The target is N-glycosidase YbiA.

Target sequence: MGHQSKQHQVTKSCFSQWYPAPFIVDNNRFASAEHFMMAEKARLFDDNETLQKIIHAPNPGAAKAFGREVRGFKQDIWDANRFNIVVKANLAKFSQNEALKQFLLATNERVLVEASPVDKIWGIGLAEDAENIENPLTWKGLNLLGFALMEVRAQLAN

Starting sequence of the 94-residue minibinder: KKKKKKWLLIDQSKYKEYNSIILLQLLMFKQLQPYLAELAQTKDKKIKKQLKSKMKKIKKRYKKAIKKAMGPEAVVSDDDDDDDDDDDDDDDDD

Predicted structure:
Amino acid sequence: MGHQSKQHQVTKSCFSQWYPAPFIVDNNRFASAEHFMMAEKARLFDDNETLQKIIHAPNPGAAKAFGREVRGFKQDIWDANRFNIVVKANLAKFSQNEALKQFLLATNERVLVEASPVDKIWGIGLAEDAENIENPLTWKGLNLLGFALMEVRAQLAN
Amino acid sequence: KKKKKKWLLIDQSKYKEYNSIILLQLLMFKQLQPYLAELAQTKDKKIKKQLKSKMKKIKKRYKKAIKKAMGPEAVVSDDDDDDDDDDDDDDDDD
């Protein structure tokens, strides 16, 4: 075990799709889950030019910005695929990074919730200090990222 | 103003009734996935309408089950069954 691991303790921040966690899918290397998700958006719409920009993006913010430039984008198609895409991204991310895998498994059966006051798709649309936040009926968002991580956790536990 | 994402880990032993609600939300999403995928590939307007109708029934069934799981008296938010308008266009959080 390297001495450097003591200064890079894994925390819940590793659940962020922007967390730097390289992984390989189909012989392509992705620097983060965001890179993969945006690359899959570009592939879904057959925009190979934007796909290459995303794969080589220097950071997840640039990858997201290129993802907004995907040509031929249709919301209903993206909506139909985004959950499976984020599951695939995080399955590769957490299976190929052992420290992250162990952190995710250590959450056992707890419900993973992305508290974000503005994100109503991947998070719950509430800040972490919102009243009664543990009651999912108060959520204003779908928590798709939390549910995707729970799916990944279940698959990796087997 | 920094609106950072925060992660909460909810201990199921303290909120047993919420486990059922969260499971129902996940199951609903999993049941919708095949229809969403087929809807995205289908060009026939009749088939699209049939798929949307099936998805609406699934959403309604789970909304009802979630309200029942909430306890003695579900909130009265009955008239808006899910507006048919899939207005998911302006979310770009991916």
């Amino acid at each position: 075990m390297g001495h450097q691991s003591k200064q890079h303790q894994v925390t819940k921040s590793c659940f962020s799709q922007w967390y730097p966690a390289p992984f390989i899918v189909d012989n392509n290397r992705f620097a983060s889950a965001e890179h993969f998700m945006m690359a899959e958006k570009a592939r879904l719409f057959d925009d190979n030019e934007t796909l290459q920009k995303i794969i080589h993006a220097p950071n997840p913010g640039a990858a997201k910005a290129f993802g907004r430039e995907v040509r031929g984008f249709k919301q209903d198609i993206w909506d139909a695929n985004r959950f499976n895409i984020v599951v695939k991204a995080n399955l590769a991310k957490f299976s190929q990074n052992e420290a992250l895998k162990q952190f995710l498994l250590a959450t056992n059966e707890r419900v993973l919730v992305e508290a974000s006051p503005v994100d109503k798709i991947w998070g719950i649309g509430l800040a972490e200090d919102a009243e009664n936040i543990e009651n999912p009926l108060t959520w204003k968002g779908l928590n798709l990222l939390g549910f995707a991580l729970m799916e990944v956790r279940a698959q990796l536990a087997n | 103003k920094k609106k950072k994402k925060k992660w909460l880990l909810i201990d199921q032993s303290k909120y047993k009734e919420y486990n059922s609600i969260i499971l129902l939300q996940l199951l609903m999403f999993k049941q919708l996935q095949p229809y969403l995928a087929e809807l995205a590939q289908t060009k026939d307007k009749k088939i699209k309408k049939q798929l949307k109708s099936k998805m609406k029934k699934i959403k309604k069934r789970y909304k009802k089950a979630i309200k029942k799981a909430m306890g003695p008296e579900a909130v009265v938010s009955d008239d808006d069954d899910d507006d048919d308008d899939d207005d998911d266009d302006d979310d770009d959080d991916d």

All structures here are computed rather than measured, and each change in binding reflects how a structure prediction model rates that variant's interface.

The first mutant carries K64A in the binder's second helix. The starting design cannot be placed reliably on the target, so K64 has no identifiable partner. The replacement is predicted to be neutral. The binding mode remains uncertain with alanine, and the starting sequence is kept.

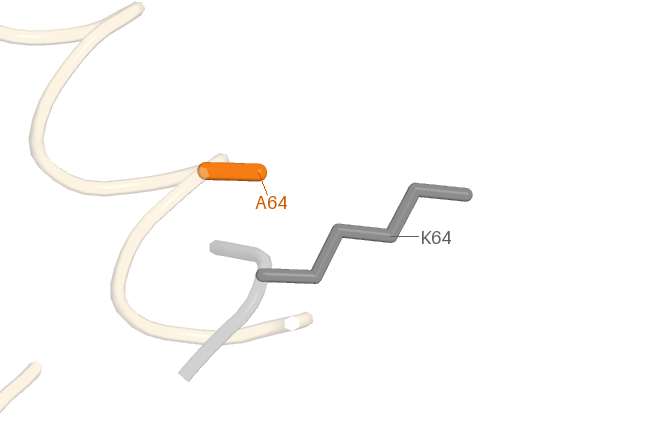
The K64A site, with no target residue near enough to draw; close-ups show the old side chain in gray, the new one in orange and target residues in blue. Only one of the repeated predictions is pictured each time, with dashes for its possible hydrogen bonds; the text counts only contacts that most of the models share.

The next mutant combines L9I in the binder's strand with L26F in its first helix, where neither leucine has a defined contact. It scores above the starting design and becomes the best design so far. A definite pose emerges, with I9 against target K12, T107, R110 and L112, and F26 against target F83 and F147. Branched isoleucine suits a strand, and phenylalanine suits an aromatic surface, so either or both may be responsible.

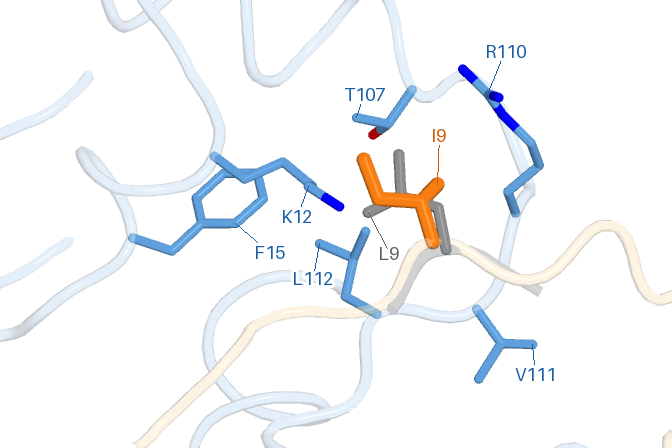
L9I, shown with target K12, F15, T107, R110, V111 and L112.

W7M and I10W both alter the strand. Binder W7 lies among target K12, F15, L112, V113, E114, L145, G146 and L149, while I10 touches V113 and E134 and pairs its backbone with V111. The double replacement is predicted to strengthen binding and is carried forward. M7 keeps the core of the tryptophan's contacts, and W10 retains the backbone pairing while extending its packing to target V111, I133 and W139. Binder K6 also gains a salt bridge to target E128. A flexible chain may fit the first site more easily and a broad ring may fill the second better, but their contributions cannot be separated.

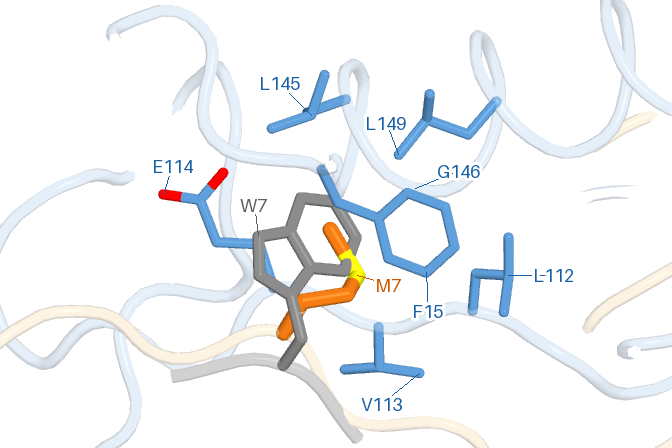
W7M, shown with target F15, L112, V113, E114, L145, G146 and L149.

K4E changes a binder loop residue that grazes target A115, and the accompanying F26R changes the ring resting on target F147 and E151. The result is a large predicted loss, and both are discarded. E4 remains peripheral. R26 packs on target F147 and M150 but brings its positive charge close to R153, and the salt bridges from binder K3 and K5 to target D129 and E114 disappear. Placing a charge on a largely nonpolar patch is a plausible cause, although the charge reversal at position 4 may contribute.

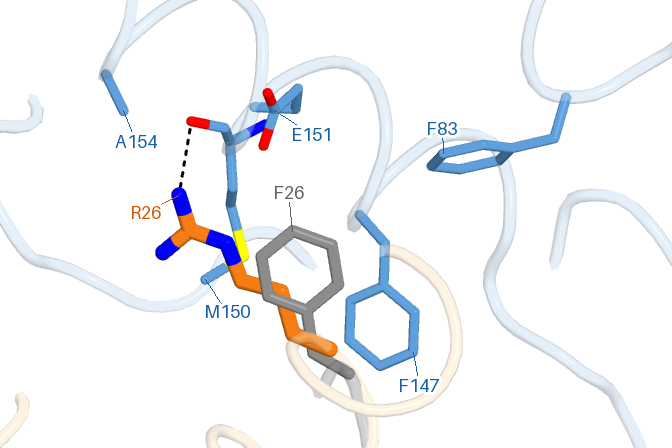
F26R, shown with target F83, F147, M150, E151 and A154.

Farther along the first helix, A37M replaces an alanine that only just reaches target A80. This mutant is expected to be a stronger binder and becomes the best design so far. Methionine packs properly on A80, suggesting that its extra length closes a gap at the edge of the interface.

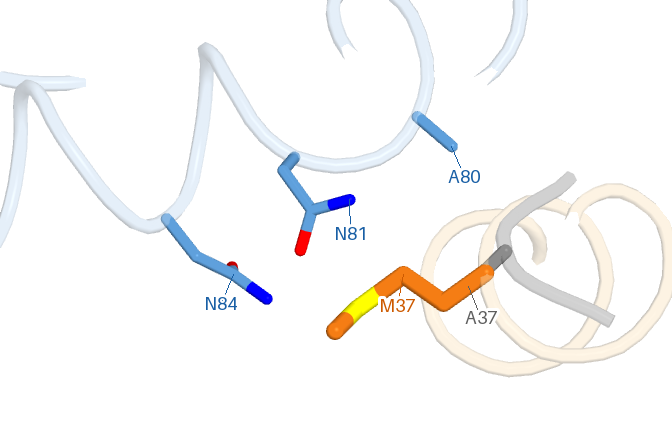
A37M, shown with target A80, N81 and N84.

K4G and K30A remove two binder lysines, the first skimming target A115 and the second forming a salt bridge with target E151. Together they are predicted to be deleterious and are not kept. Neither new residue holds a lasting contact, and binder F26 shifts from target M150 and E151 toward F83. The missing salt bridge is the most evident explanation, though glycine could also loosen the loop leading into the strand.

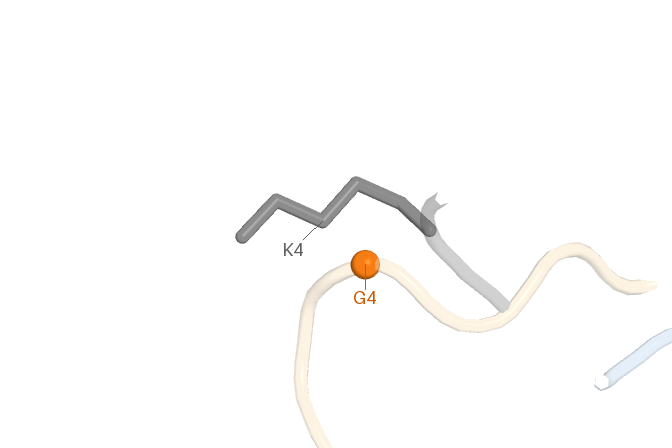
The K4G site, with the old binder laid onto the new pose and no target residue near enough to draw.

Y18D replaces a tyrosine in the first helix that covers target E134, N135 and P136. The mutant scores below the best design so far and is dropped. Aspartate touches only E134, a residue of the same charge. The likely cost is twofold, with less surface against the target loop and repulsion at the remaining contact.

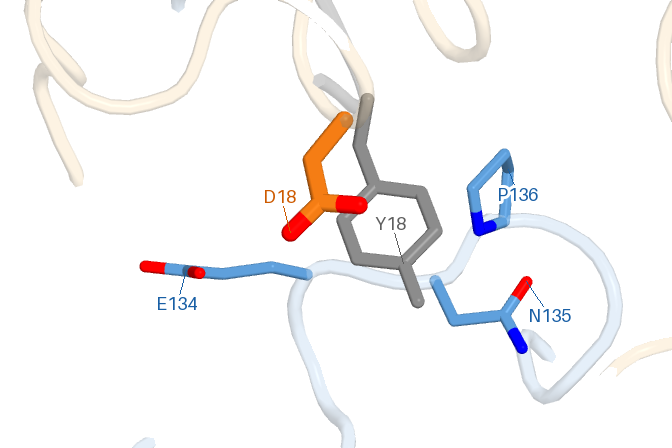
Y18D, shown with target E134, N135 and P136.

In Q33I, the outgoing binder glutamine leans on target F83. No appreciable change in binding is predicted, so Q33 stays. Isoleucine meets the same ring and nothing more, which suggests that greater hydrophobicity alone adds little here.

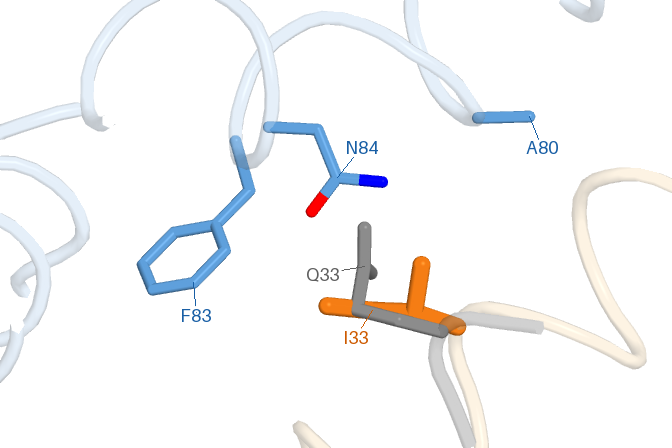
Q33I, shown with target A80, F83 and N84.

The next mutant carries W10M, Y18D, I22T and F29L. Binder W10 packs on target V111, V113, I133 and E134, and Y18 on E134 through P136. Binder I22 sits among target V111, P136, W139 and F147, and F29 meets F83 and L144. The combination is predicted to weaken binding greatly and is rejected. No reliable pose remains. Shrinking four interface side chains at once probably removes too much packing, but only Y18D has already been unfavorable alone, and the blame need not be shared equally.

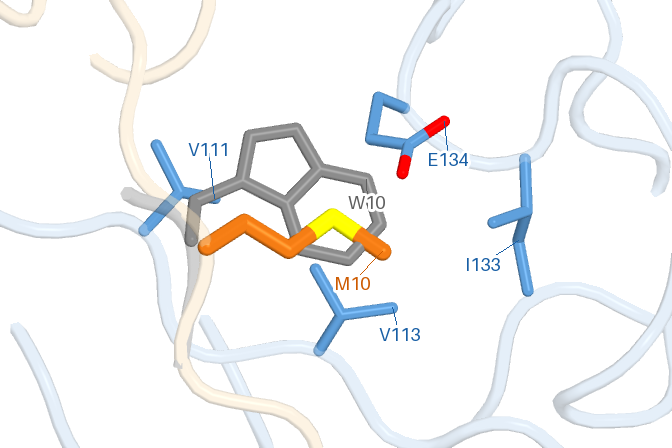
W10M, shown with target V111, V113, I133 and E134.

Y15K alters the binder loop between strand and helix, where the tyrosine touches target E134. Its predicted effect is neutral, and it is not adopted. Lysine makes no persistent contact despite the nearby acid, so the tyrosine's contact appears dispensable.

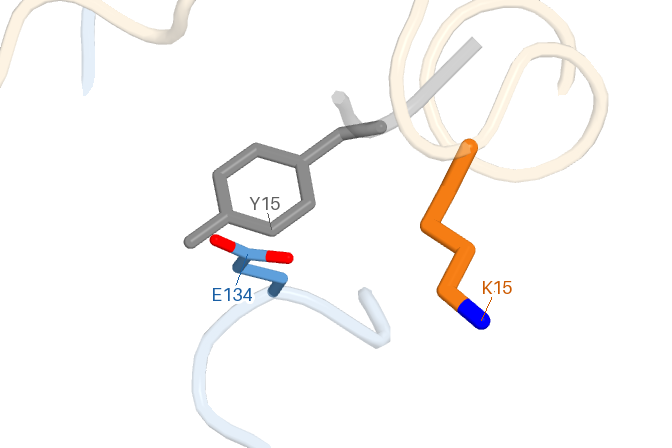
Y15K, shown with target E134.

D80V lies in the binder's acidic tail, at a position with no regular target partner. The mutant scores level with the best design so far, which is retained. Valine finds no partner either, as would be expected for a residue outside the interface.

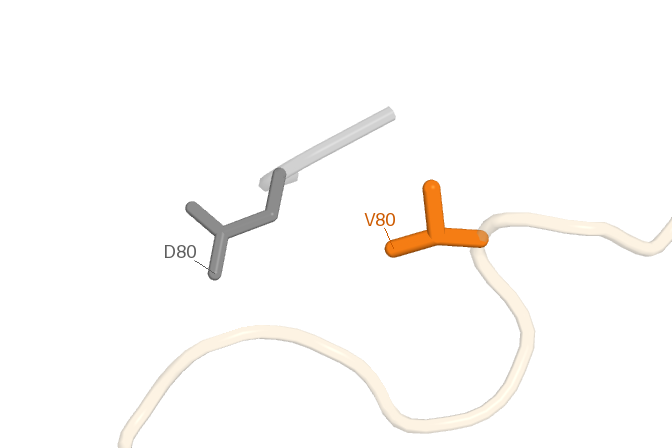
The D80V site, with the old binder laid onto the new pose and no target residue near enough to draw.

K6E reverses the charge of a strand residue that forms a salt bridge with target E128 and a backbone hydrogen bond with A115. Predicted binding is essentially unchanged, and K6 stays. Glutamate keeps the backbone bond and, although now close to the like charge of E128, forms a salt bridge with target K12. With both charges within reach, the position seems able to trade one partner for the other.

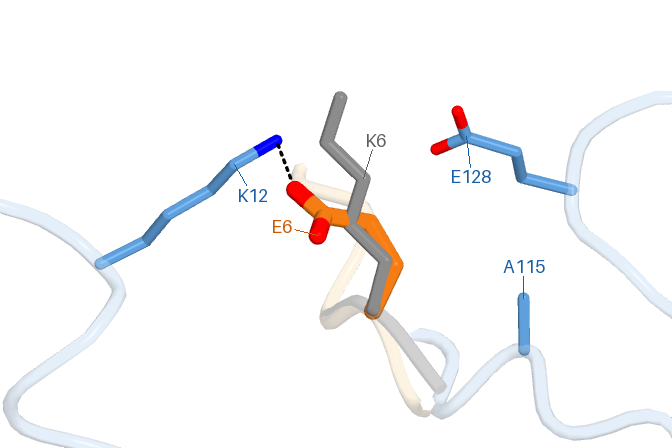
K6E, shown with target K12, A115 and E128.

K3I replaces a binder lysine that touches target A127 and pairs with D129. It is predicted to be neither beneficial nor deleterious and is set aside. Isoleucine settles on target P117 and V118 instead, and this nonpolar packing may offset the lost salt bridge.

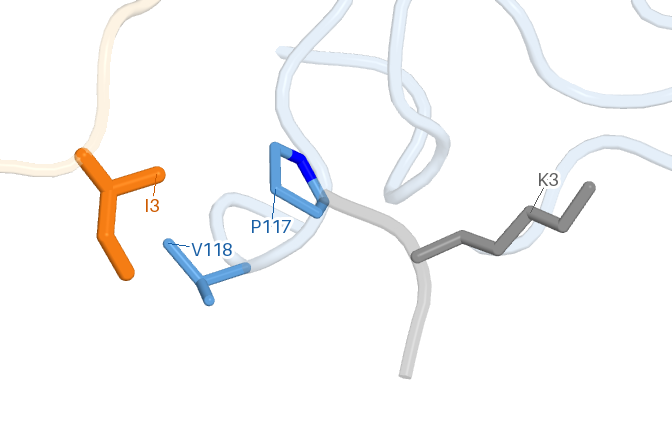
K3I, shown with target P117 and V118, with the old binder laid onto the new pose.

Y18S and N19M change helix neighbors, the tyrosine lying over target E134 through P136 and the asparagine against V111. This mutant is expected to be a weaker binder, so neither replacement is kept. S18 hydrogen-bonds to the backbone of target E134 but lacks the ring's packing, while M19 still meets V111. Because serine is uncharged, the result suggests that lost bulk at position 18 matters even without repulsion, although an effect of M19 cannot be excluded.

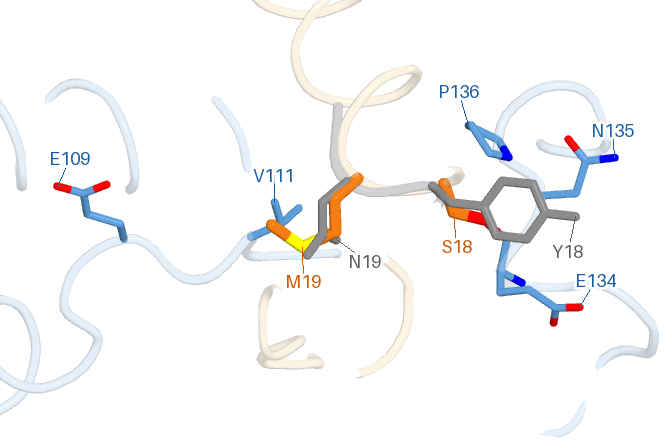
Y18S and N19M, shown with target E109, V111, E134, N135 and P136.

F29L is now made alone, at the binder position that contacts target F83 and L144. It brings a predicted gain and joins the best design so far. Leucine keeps both partners and adds target F147, while binder L36 picks up target A80 and binder A40 leaves target I77. A smaller aliphatic chain may nest between the target's rings more readily than a third ring does. Its presence in the quadruple mutant had evidently concealed a useful replacement.

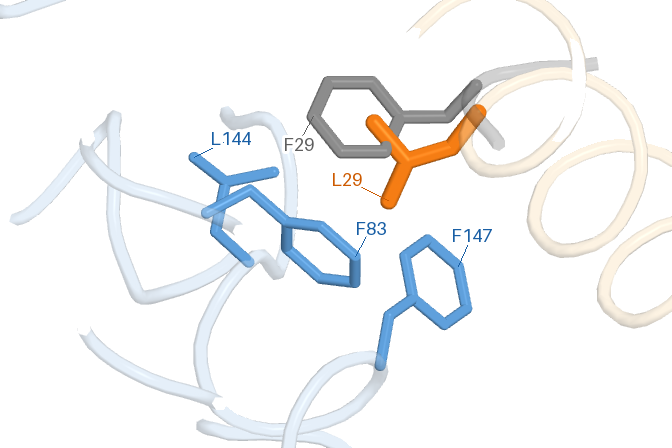
F29L, shown with target F83, L144 and F147.

Y18D is then applied to the design containing L29, in which the tyrosine still covers target E134, N135 and P136. The mutant scores far below the best design so far and is discarded. This time aspartate holds no lasting contact, and binder W10 loses its packing on target V111 and a hydrogen bond to R110. The tyrosine may therefore help seat the neighboring strand as well as cover the loop.

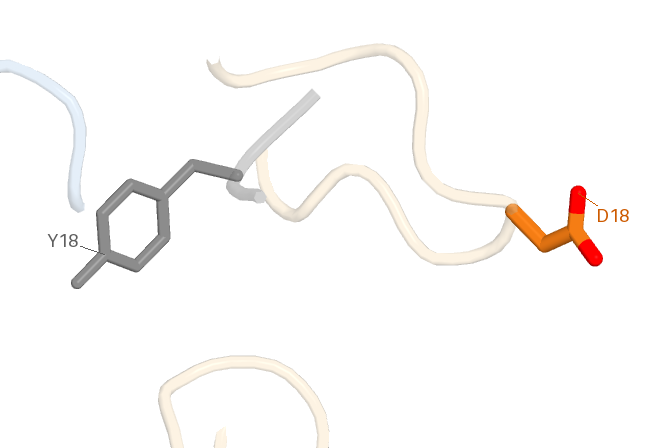
The Y18D site, with the old binder laid onto the new pose and no target residue near enough to draw.

Another mutant combines Y15K, N19Y, S77P and D91E. Binder Y15 touches target E134, N19 is in marginal contact with V111, and the two tail residues have no regular partners. The set is predicted to be beneficial and is adopted. Y19 packs on target V111 and hydrogen-bonds to the backbone of E109. K15, P77 and E91 make no sustained contacts, though binder K14 now reaches target E134. Since Y15K was neutral earlier, N19Y is the likeliest source of the gain, but it has not been tested alone.

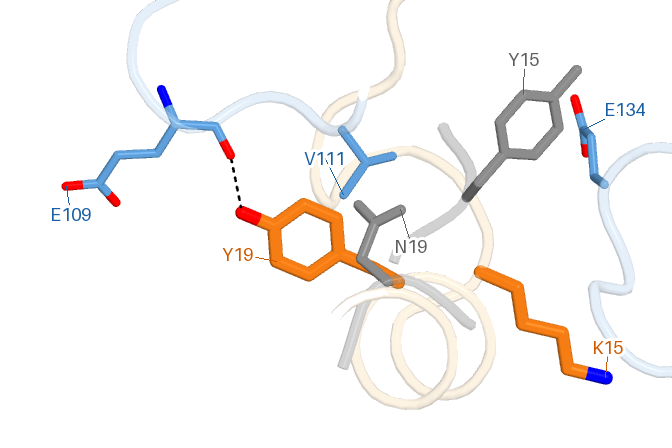
N19Y and Y15K, shown with target E109, V111 and E134.

This mutant is the best design overall. It carries W7M, L9I, I10W, Y15K, N19Y, L26F, F29L, A37M, S77P and D91E, has a confidently modelled interface, and is expected to be a far stronger binder than the starting design.

Final sequence: KKKKKKMLIWDQSKKKEYYSIILLQFLMLKQLQPYLMELAQTKDKKIKKQLKSKMKKIKKRYKKAIKKAMGPEAVVPDDDDDDDDDDDDDEDDD

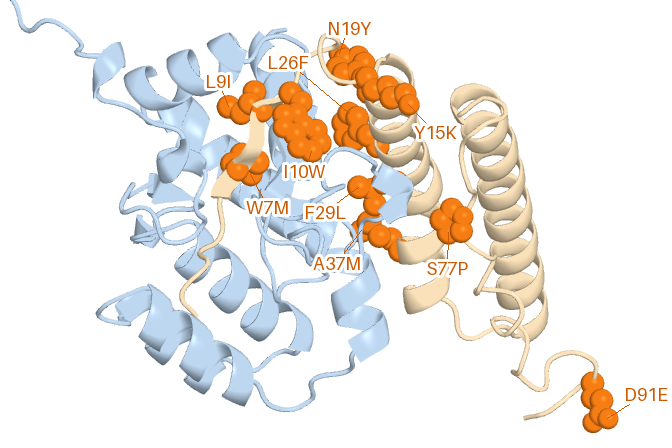
The final complex, with the target in pale blue, the binder in pale orange and side chains that differ from the start as orange spheres.

The predictions favor a binder that presents both a strand and a helix to YbiA. Binder positions 6, 8 and 10 pair their backbones with target A115, V113 and V111. The favored strand side chains are nonpolar, with methionine at 7 toward target F15 and L145, isoleucine at 9 on L112, and tryptophan at 10 reaching I133 and W139.

On the helix, the predictions favor tyrosine at 18 over target E134 through P136, and probably another at 19 beside E109 and V111. Binder I22, F26 and L29 form a hydrophobic face around target F147, with leucine preferred to phenylalanine at 29 and K30 alongside to pair with target E151. Methionine is preferred to alanine at 37, although its contact with target A80 does not persist in the final model.

Binder positions 3, 6, 15, 33 and 80 tolerate the replacements tried. The changes to avoid are a small or acidic residue at 18 and, on evidence from combined replacements, arginine at 26, loss of the lysine at 30, and shrinking several central side chains at once.